The target is tRNA-specific adenosine deaminase from a Marinimicrobia bacterium.

Target sequence: MDNKEKWMQYALKEAEKALKDDEVPIGAIVVKDDKIIGRGFNKTESLNDCTAHAEVIAITSAANSLEDWRLNDSSMYVTKEPCLMCFGAVINSRISKLYYGLKDPSNGFSAIVNSKKYNCKHLKLVESGILEFDCKYIIQNFFKNKRTKSIK

Starting minibinder: NKEEIEKRIKELLKELIKLFEEISEKYKGDEEKQYEMIYKEFRKILFKNPDVFLALRRDFSEYISKNYPDNDLYKKLSYHVFSKINDDIEEAEQ

Co-folded model of the target and the binder:
């Protein structure tokens, strides 16, 4: 059984919550010991907060659940490649594994950071492409509907 | 074993693709009916095969994206049918 797709499906469910609020549909979860310990979805517009990204919210949620800011031995699943800010939050939180769905060559952290050369002491694995086409669909559909204003 | 599971996934994927394409063409112009009929037929297959559901979702969405890159309706039907059936499976397991 492939657990990576299972967890990304939960991240997609978080992304769908952002859709209901007319936010860019990005969702994230933090998993430790086969349990979701943190969840987040994009809330930039609703909170008037440029840092209110799915990843940051999920990290805060996970830290509250553990009563510890250190998220050692946990994995993040996020539907879209983190930006530079969120990648920094992942590093600071000591998350061990980062999985994402849709690459973002223009605005993702990989446009600036070579994760193999950057000192990511706690981050042991970065992998993309998990349910990539489902993650791509939800983002593309959002921007298409916003341009056509076909909110029904 | 892995080889038997992979063969089974490929066979089921082929069946799902055939049903999707046939139903989509049969009810062309009626998105609501396309969704209803695809959901109905996919549910029959996927409920019998929950162990490979996620692999099928992954491979099916890839197939649609690569073979119908400009067909927004097909991508929409694929996404929402699998999403709904996943919800149904989770409800049944409660």
């Amino acid at each position: 059984m492939d657990n990576k797709e299972k967890w990304m499906q939960y991240a997609l469910k978080e992304a769908e919550k952002a859709l209901k609020d007319d936010e860019v549909p990005i969702g994230a979860i933090v998993v430790k010991d086969d349990k979701i310990i943190g969840r987040g979805f994009n809330k930039t517009e609703s909170l008037n907060d440029c840092t209110a990204h799915a990843e940051v919210i999920a990290i805060t949620s996970a830290a509250n659940s553990l009563e510890d800011w250190r998220l050692n031995d946990s994995s993040m699943y996020v539907t879209k490649e983190p930006c530079l800010m969120c990648f920094g939050a992942v590093i600071n939180s000591r998350i061990s594994k980062l999985y994402y769905g849709l690459k973002d060559p223009s605005n993702g952290f990989s446009a600036i950071v070579n994760s193999k050369k950057y000192n990511c002491k706690h981050l042991k694995l970065v992998e993309s492409g998990i349910l990539e086409f489902d993650c791509k669909y939800i983002i593309q559909n959002f921007f298409k509907n916003k341009r056509t204003k076909s909110i029904k | 074993n892995k080889e038997e599971i992979e063969k089974r996934i490929k066979e089921l994927l082929k069946e799902l693709i055939k049903l999707f394409e046939e139903i989509s063409e049969k009810y062309k112009g009626d998105e609501e009916k396309q969704y209803e009929m695809i959901y109905k037929e996919f549910r029959k297959i996927l409920f019998k095969n929950p162990d490979v559901f996620l692999a099928l979702r992954r491979d099916f969405s890839e197939y649609i994206s690569k073979n119908y890159p400009d067909n927004d309706l097909y991508k929409k039907l694929s996404y929402h049918v699998f999403s709904k059936i996943n919800d149904d499976i989770e409800e049944a397991e409660q």

All structures and binding effects here are computed predictions, not measurements.

The first mutant is K66M/E90D. The binder's K66, on helix 3, grazes target F133, while E90, on helix 4, forms a salt bridge with target K13. This variant is predicted to bind far worse, so the starting design remains the reference, the best design so far. M66 rests against F133, but D90 has no lasting contact. Aspartate may be too short to reach the lysine, though either mutation could contribute.

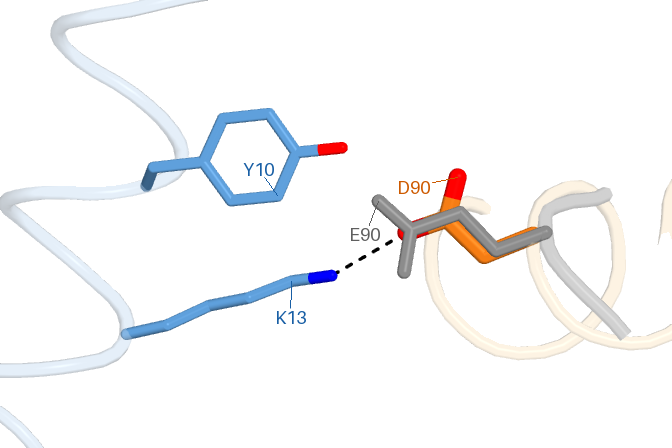
E90D beside target Y10 and K13, with the old side chain gray, the new one orange and target residues blue. These views use one predicted model apiece and draw its polar contacts as dashes; the discussion ignores those that don't recur across predictions.

R57M/D87E changes an arginine that hydrogen-bonds to target Q9 and pairs with target D134, plus an aspartate paired with target K13. It is expected to weaken the complex greatly. No reliable bound arrangement emerges, so I can only suspect that methionine misses the arginine's charge and hydrogen bonding.

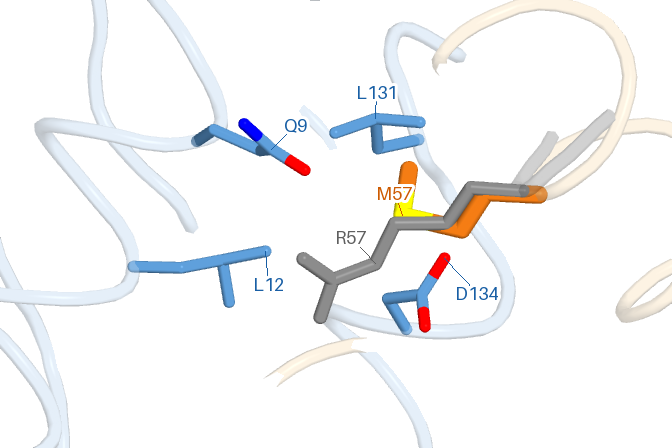
R57M laid onto the reference's pose, near target Q9 and D134.

In M37E/S65G/N86F, M37 on helix 2 has no regular partner, S65 leans on target F133, and N86 hydrogen-bonds to target Q9. If I had to sum up the prediction in a word, it'd be better, and this becomes the reference. F86 lies against target Q9, Y10 and K13, while G65 only brushes F133 and E37 stays unengaged. The binder's K66 and Y79 also gain packing. A ring covering more surface is a plausible reason, though its effect isn't isolated.

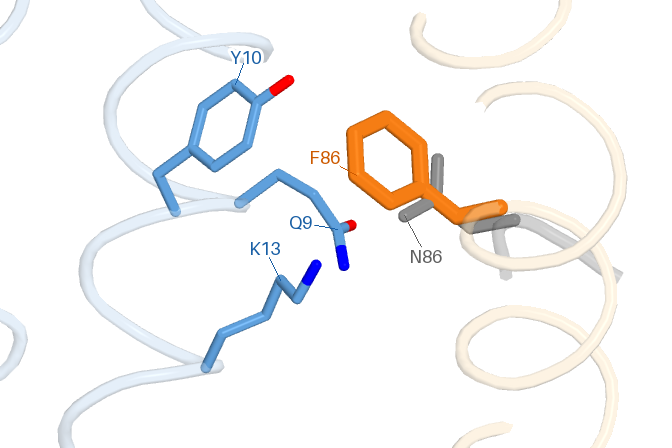
N86F with target Q9, Y10 and K13.

K66I/D87Y replaces a lysine resting on target F133 and the aspartate that pairs with target K13. For modelled binding, it is detrimental. I66 hardly reaches F133. Y87 meets K13 and hydrogen-bonds to target E16, apparently too little to repay the lost salt bridge and packing.

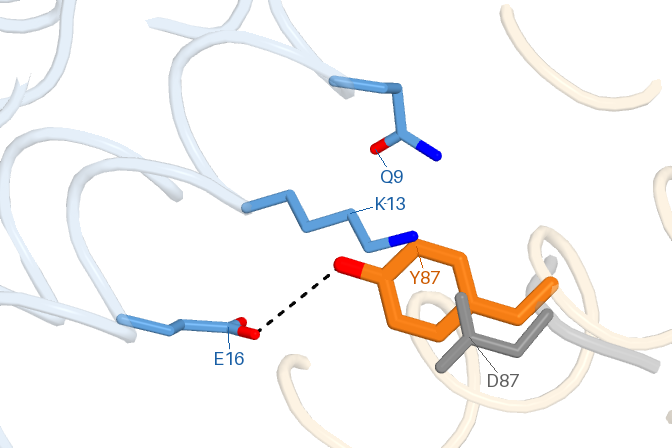
D87Y with target Q9, K13 and E16.

K76V/Y79L alters two helix 4 residues lying against target Y137. Y79 also hydrogen-bonds to target E16 and touches target D134 and I138. The prediction: a far worse binder. V76 moves to target N141 and L79 keeps only I138. Helix 3 gains backbone hydrogen bonds to Y137, but these probably cannot replace the tyrosine's broad ring and hydroxyl.

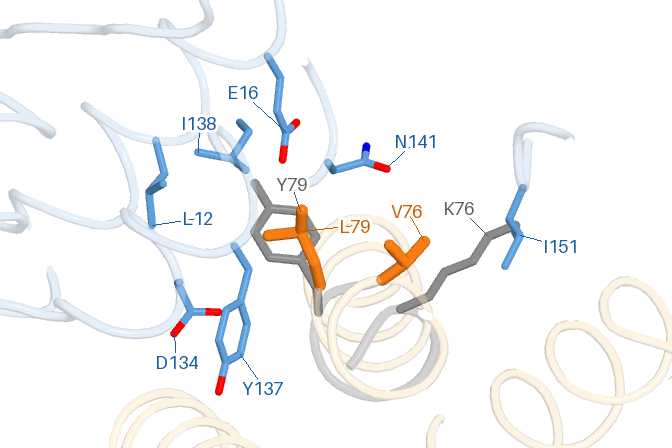
Y79L and K76V with target E16, D134, Y137, I138 and N141.

In S61Y/E62W/K75V, the old residues respectively hydrogen-bond to the target's D134, rest on its F133 and lie along its Y137. The variant binds far worse, according to the prediction. Its placement is uncertain, leaving no contacts to explain why. Two bulky neighbours might crowd helix 3 away from the target.

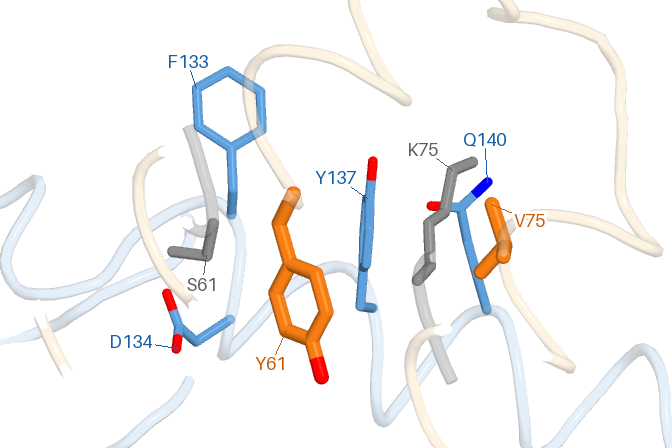
S61Y and K75V with target F133, D134 and Y137.

Y79L/S83F combines the same tyrosine replacement with a change to a serine that skims target E16. Expect a much weaker complex. F83 spreads over target Q9, L12, K13 and E16, and L79 touches target D134 and Y137. Binder H80 picks up a hydrogen bond to E16, while binder L54 and R57 lose some packing. Both Y79L mutants fare badly, which points toward the tyrosine without proving it responsible.

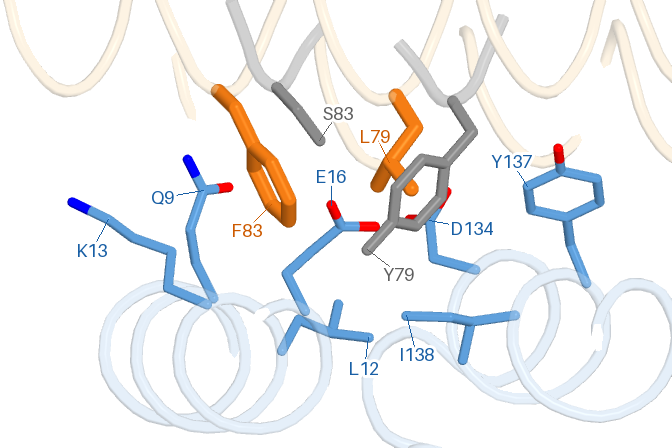
Y79L and S83F with target K13, E16, D134 and Y137.

L54P/R57T changes helix 3, where L54 contacts target E5, K6 and Q9, and R57 links target Q9 and D134. In a word, the forecast is better, making this the reference. P54 keeps E5 and K6, and T57 hydrogen-bonds to Q9 but gives up D134. Binder S83 gains hydrogen bonds to target K13, perhaps through a small shift in fit. Unlike methionine, threonine offers a hydroxyl to Q9, which may explain why losing arginine is tolerated here.

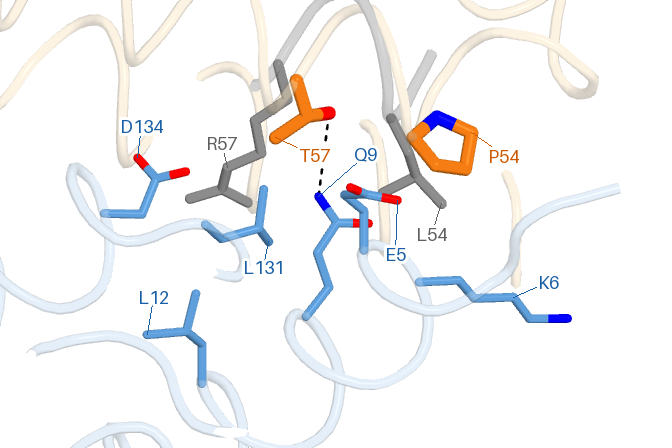
L54P and R57T with target E5, K6, Q9 and D134.

F47M/T57R/S83R involves F47, which has no stable target contact, T57, bonded to target Q9, and S83, hydrogen-bonded to target K13 and E16. For predicted binding it is beneficial, and all three mutations enter the reference. R57 recovers its salt bridge with target D134, R83 forms one with E16 despite the nearby positive K13, and binder E90 pairs with K13 again. M47 remains unengaged. The added charge pairs are the likely reason, though no single mutation can claim the gain.

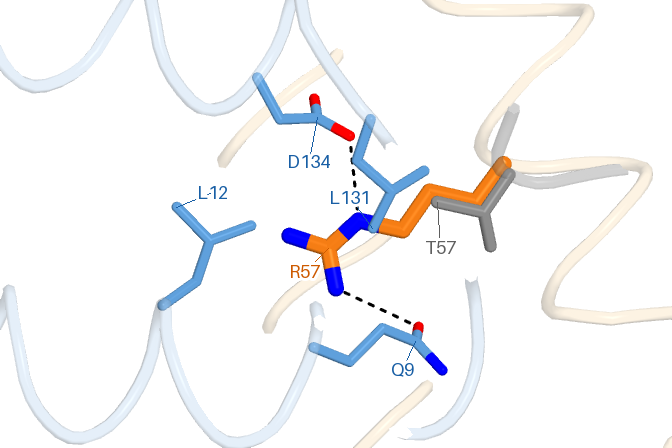
T57R with target Q9, L12, L131 and D134.

In F53W/E62R/E90K, F53 touches target Q9, E62 touches target F133, and E90 hydrogen-bonds to target Y10 while pairing with target K13. The computed verdict: a worse binder. All three replacements keep their packing, but K90 loses both polar interactions. As with E90D, the position seems to need glutamate's combination of charge and reach.

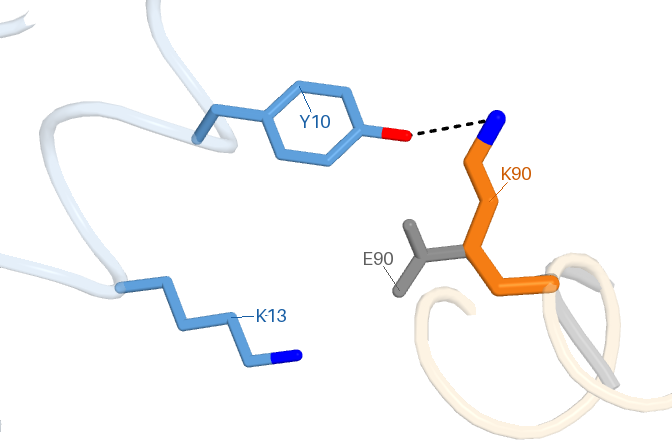
E90K with target Y10 and K13.

G65W/F86N swaps a glycine that grazes target F133 and the ring covering target Q9, Y10 and K13. The variant is predicted to bind about equally, so the reference stands. W65 reaches target F133, K136, Y137 and Q140, while N86 makes only glancing contact. A gain at one site may cancel a loss at the other.

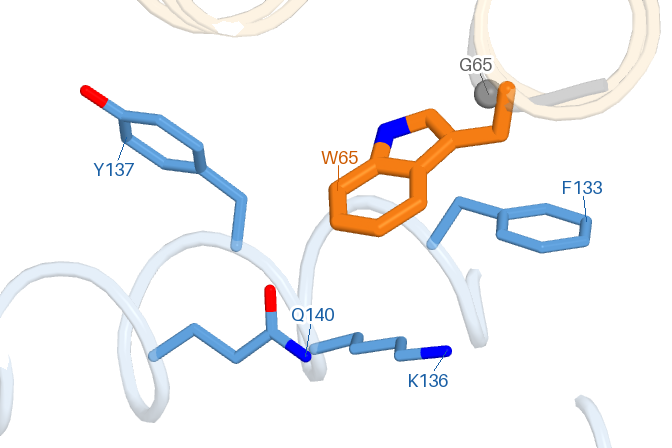
G65W with target F133, K136, Y137 and Q140.

E62S/G65A/F86I revisits those two positions along with E62, another neighbour of target F133. It is expected to weaken the complex. S62 and A65 both meet F133, but I86 scarcely reaches target Q9. The binder also loses D87's salt bridge to target K13 and E90's hydrogen bond to target Y10. Branched isoleucine seems a poor substitute for a flat ring.

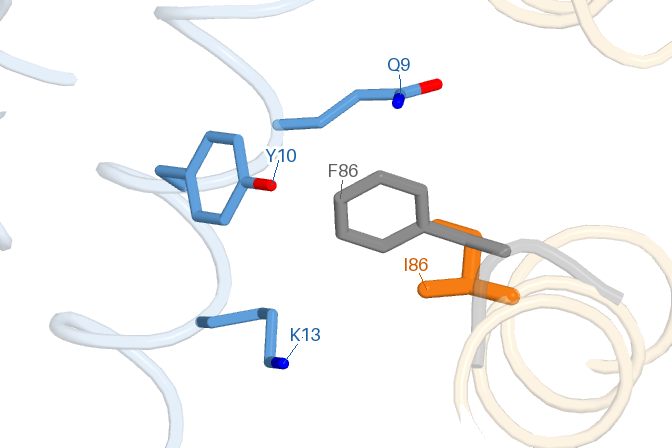
F86I with target Q9, Y10 and K13.

K75L/H80N changes a lysine lying along target Y137 and a histidine that just brushes it. My one-word summary of the prediction is neutral, and neither mutation is kept. L75 still meets Y137, N80 has no persistent partner, and binder K76 loses its hold on that ring. Position 75 probably contributes through its carbon chain more than its charge.

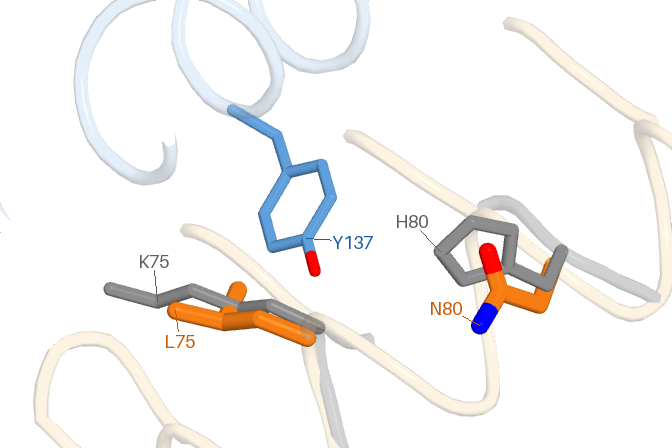
K75L and H80N with target Y137.

In P54K/G65M/Y79A, P54 rests on target E5 and K6, G65 skims target F133, and Y79 joins target E16, D134 and Y137. For computed binding, the combination is severely detrimental. There is no trustworthy arrangement to inspect, though the result fits the earlier losses when Y79 is replaced.

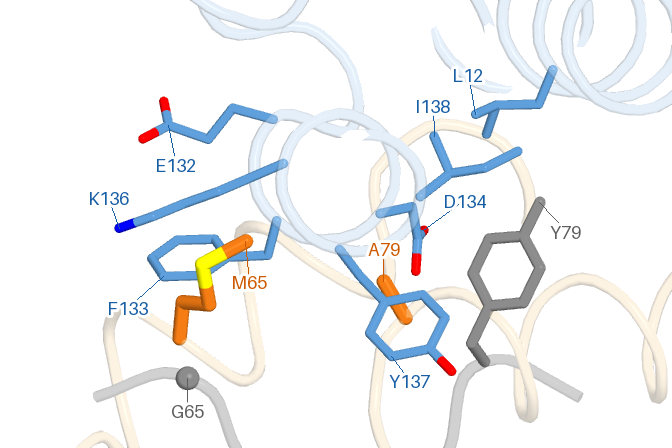
Y79A and G65M laid onto the reference's pose, near target F133, D134 and Y137.

F53L/R58E/E62L alters helix 3, where F53 meets target Q9, R58 pairs with target E5 and touches target L131, and E62 meets target F133. The forecast: a far worse binder. E58 hydrogen-bonds to L131's backbone but puts a negative charge beside E5, plausibly turning attraction into repulsion. L62 keeps F133, while L53 nearly loses Q9, which may add to the cost.

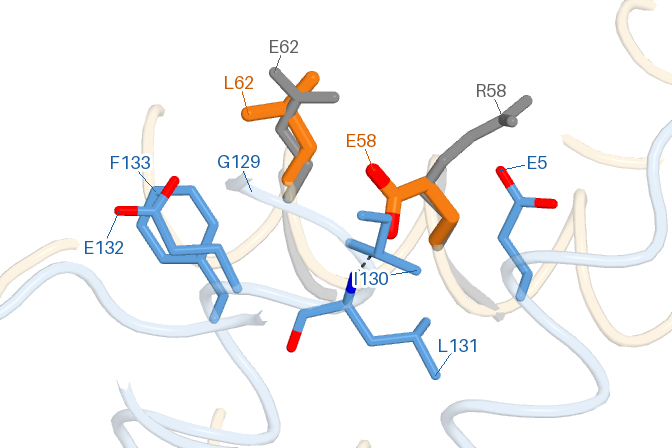
R58E and E62L with target E5, L131 and F133.

R58K/R83D/F86Y replaces the arginines paired with target E5 and E16, plus the ring over target Q9, Y10 and K13. This variant is modelled to bind far worse. K58 keeps its packing without the salt bridge, and Y86 loses Y10. D83 pairs with K13 but sits near negative E16, and binder E90 loses its own pairing with K13. A disrupted charge network is the likely cause.

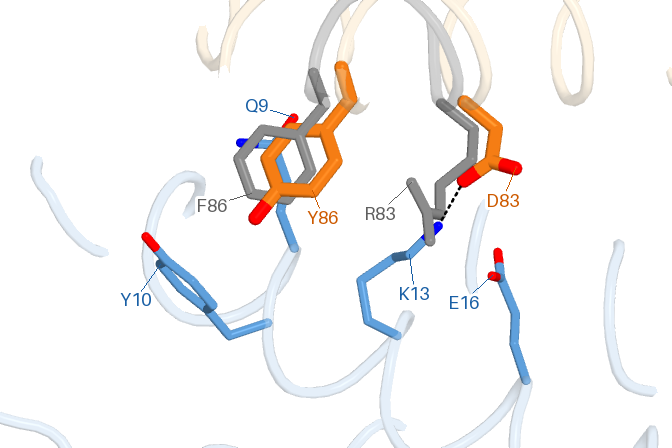
F86Y and R83D with target Q9, Y10, K13 and E16.

The best design is the reference established by F47M/T57R/S83R. Relative to the start it carries M37E/F47M/L54P/S65G/S83R/N86F, with R57 restored. It is predicted to bind far better, through a confidently modelled interface.

Final sequence: NKEEIEKRIKELLKELIKLFEEISEKYKGDEEKQYEEIYKEFRKILMKNPDVFPALRRDFSEYIGKNYPDNDLYKKLSYHVFRKIFDDIEEAEQ

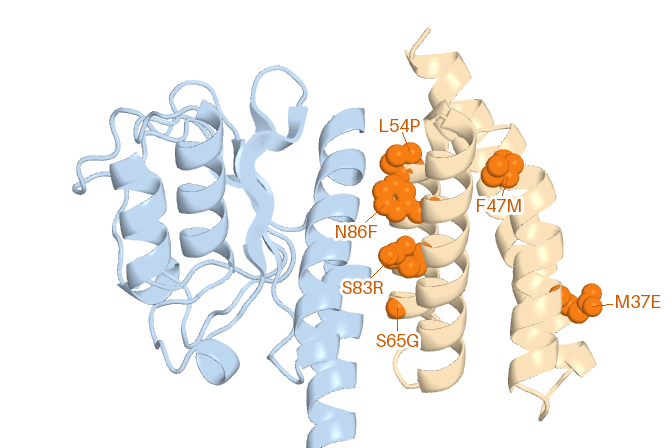
The final complex, with the target pale blue, the binder pale orange and side chains that differ from the start as orange spheres.

The predictions favor a binder whose helices 3 and 4 match the target's charges. Arginines at binder positions 57, 58 and 83 face target D134, E5 and E16, while binder D87 and E90 share target K13, and binder D72 meets target K144. They also favor two rings: tyrosine at 79, bonded to target E16 and lying against target D134 and Y137, and phenylalanine at 86 over target Q9, Y10 and K13. Binder F53 and P54 add packing along the target's first helix, E62 and K66 flank target F133, and position 75 appears to accept lysine or leucine against target Y137.

Since the mutations came in groups, individual preferences remain inferences. The predictions argue against shrinking Y79, shortening E90, reversing the charge at 58, 83 or 90, placing bulky rings at both 61 and 62, or giving up F86 without adding packing elsewhere.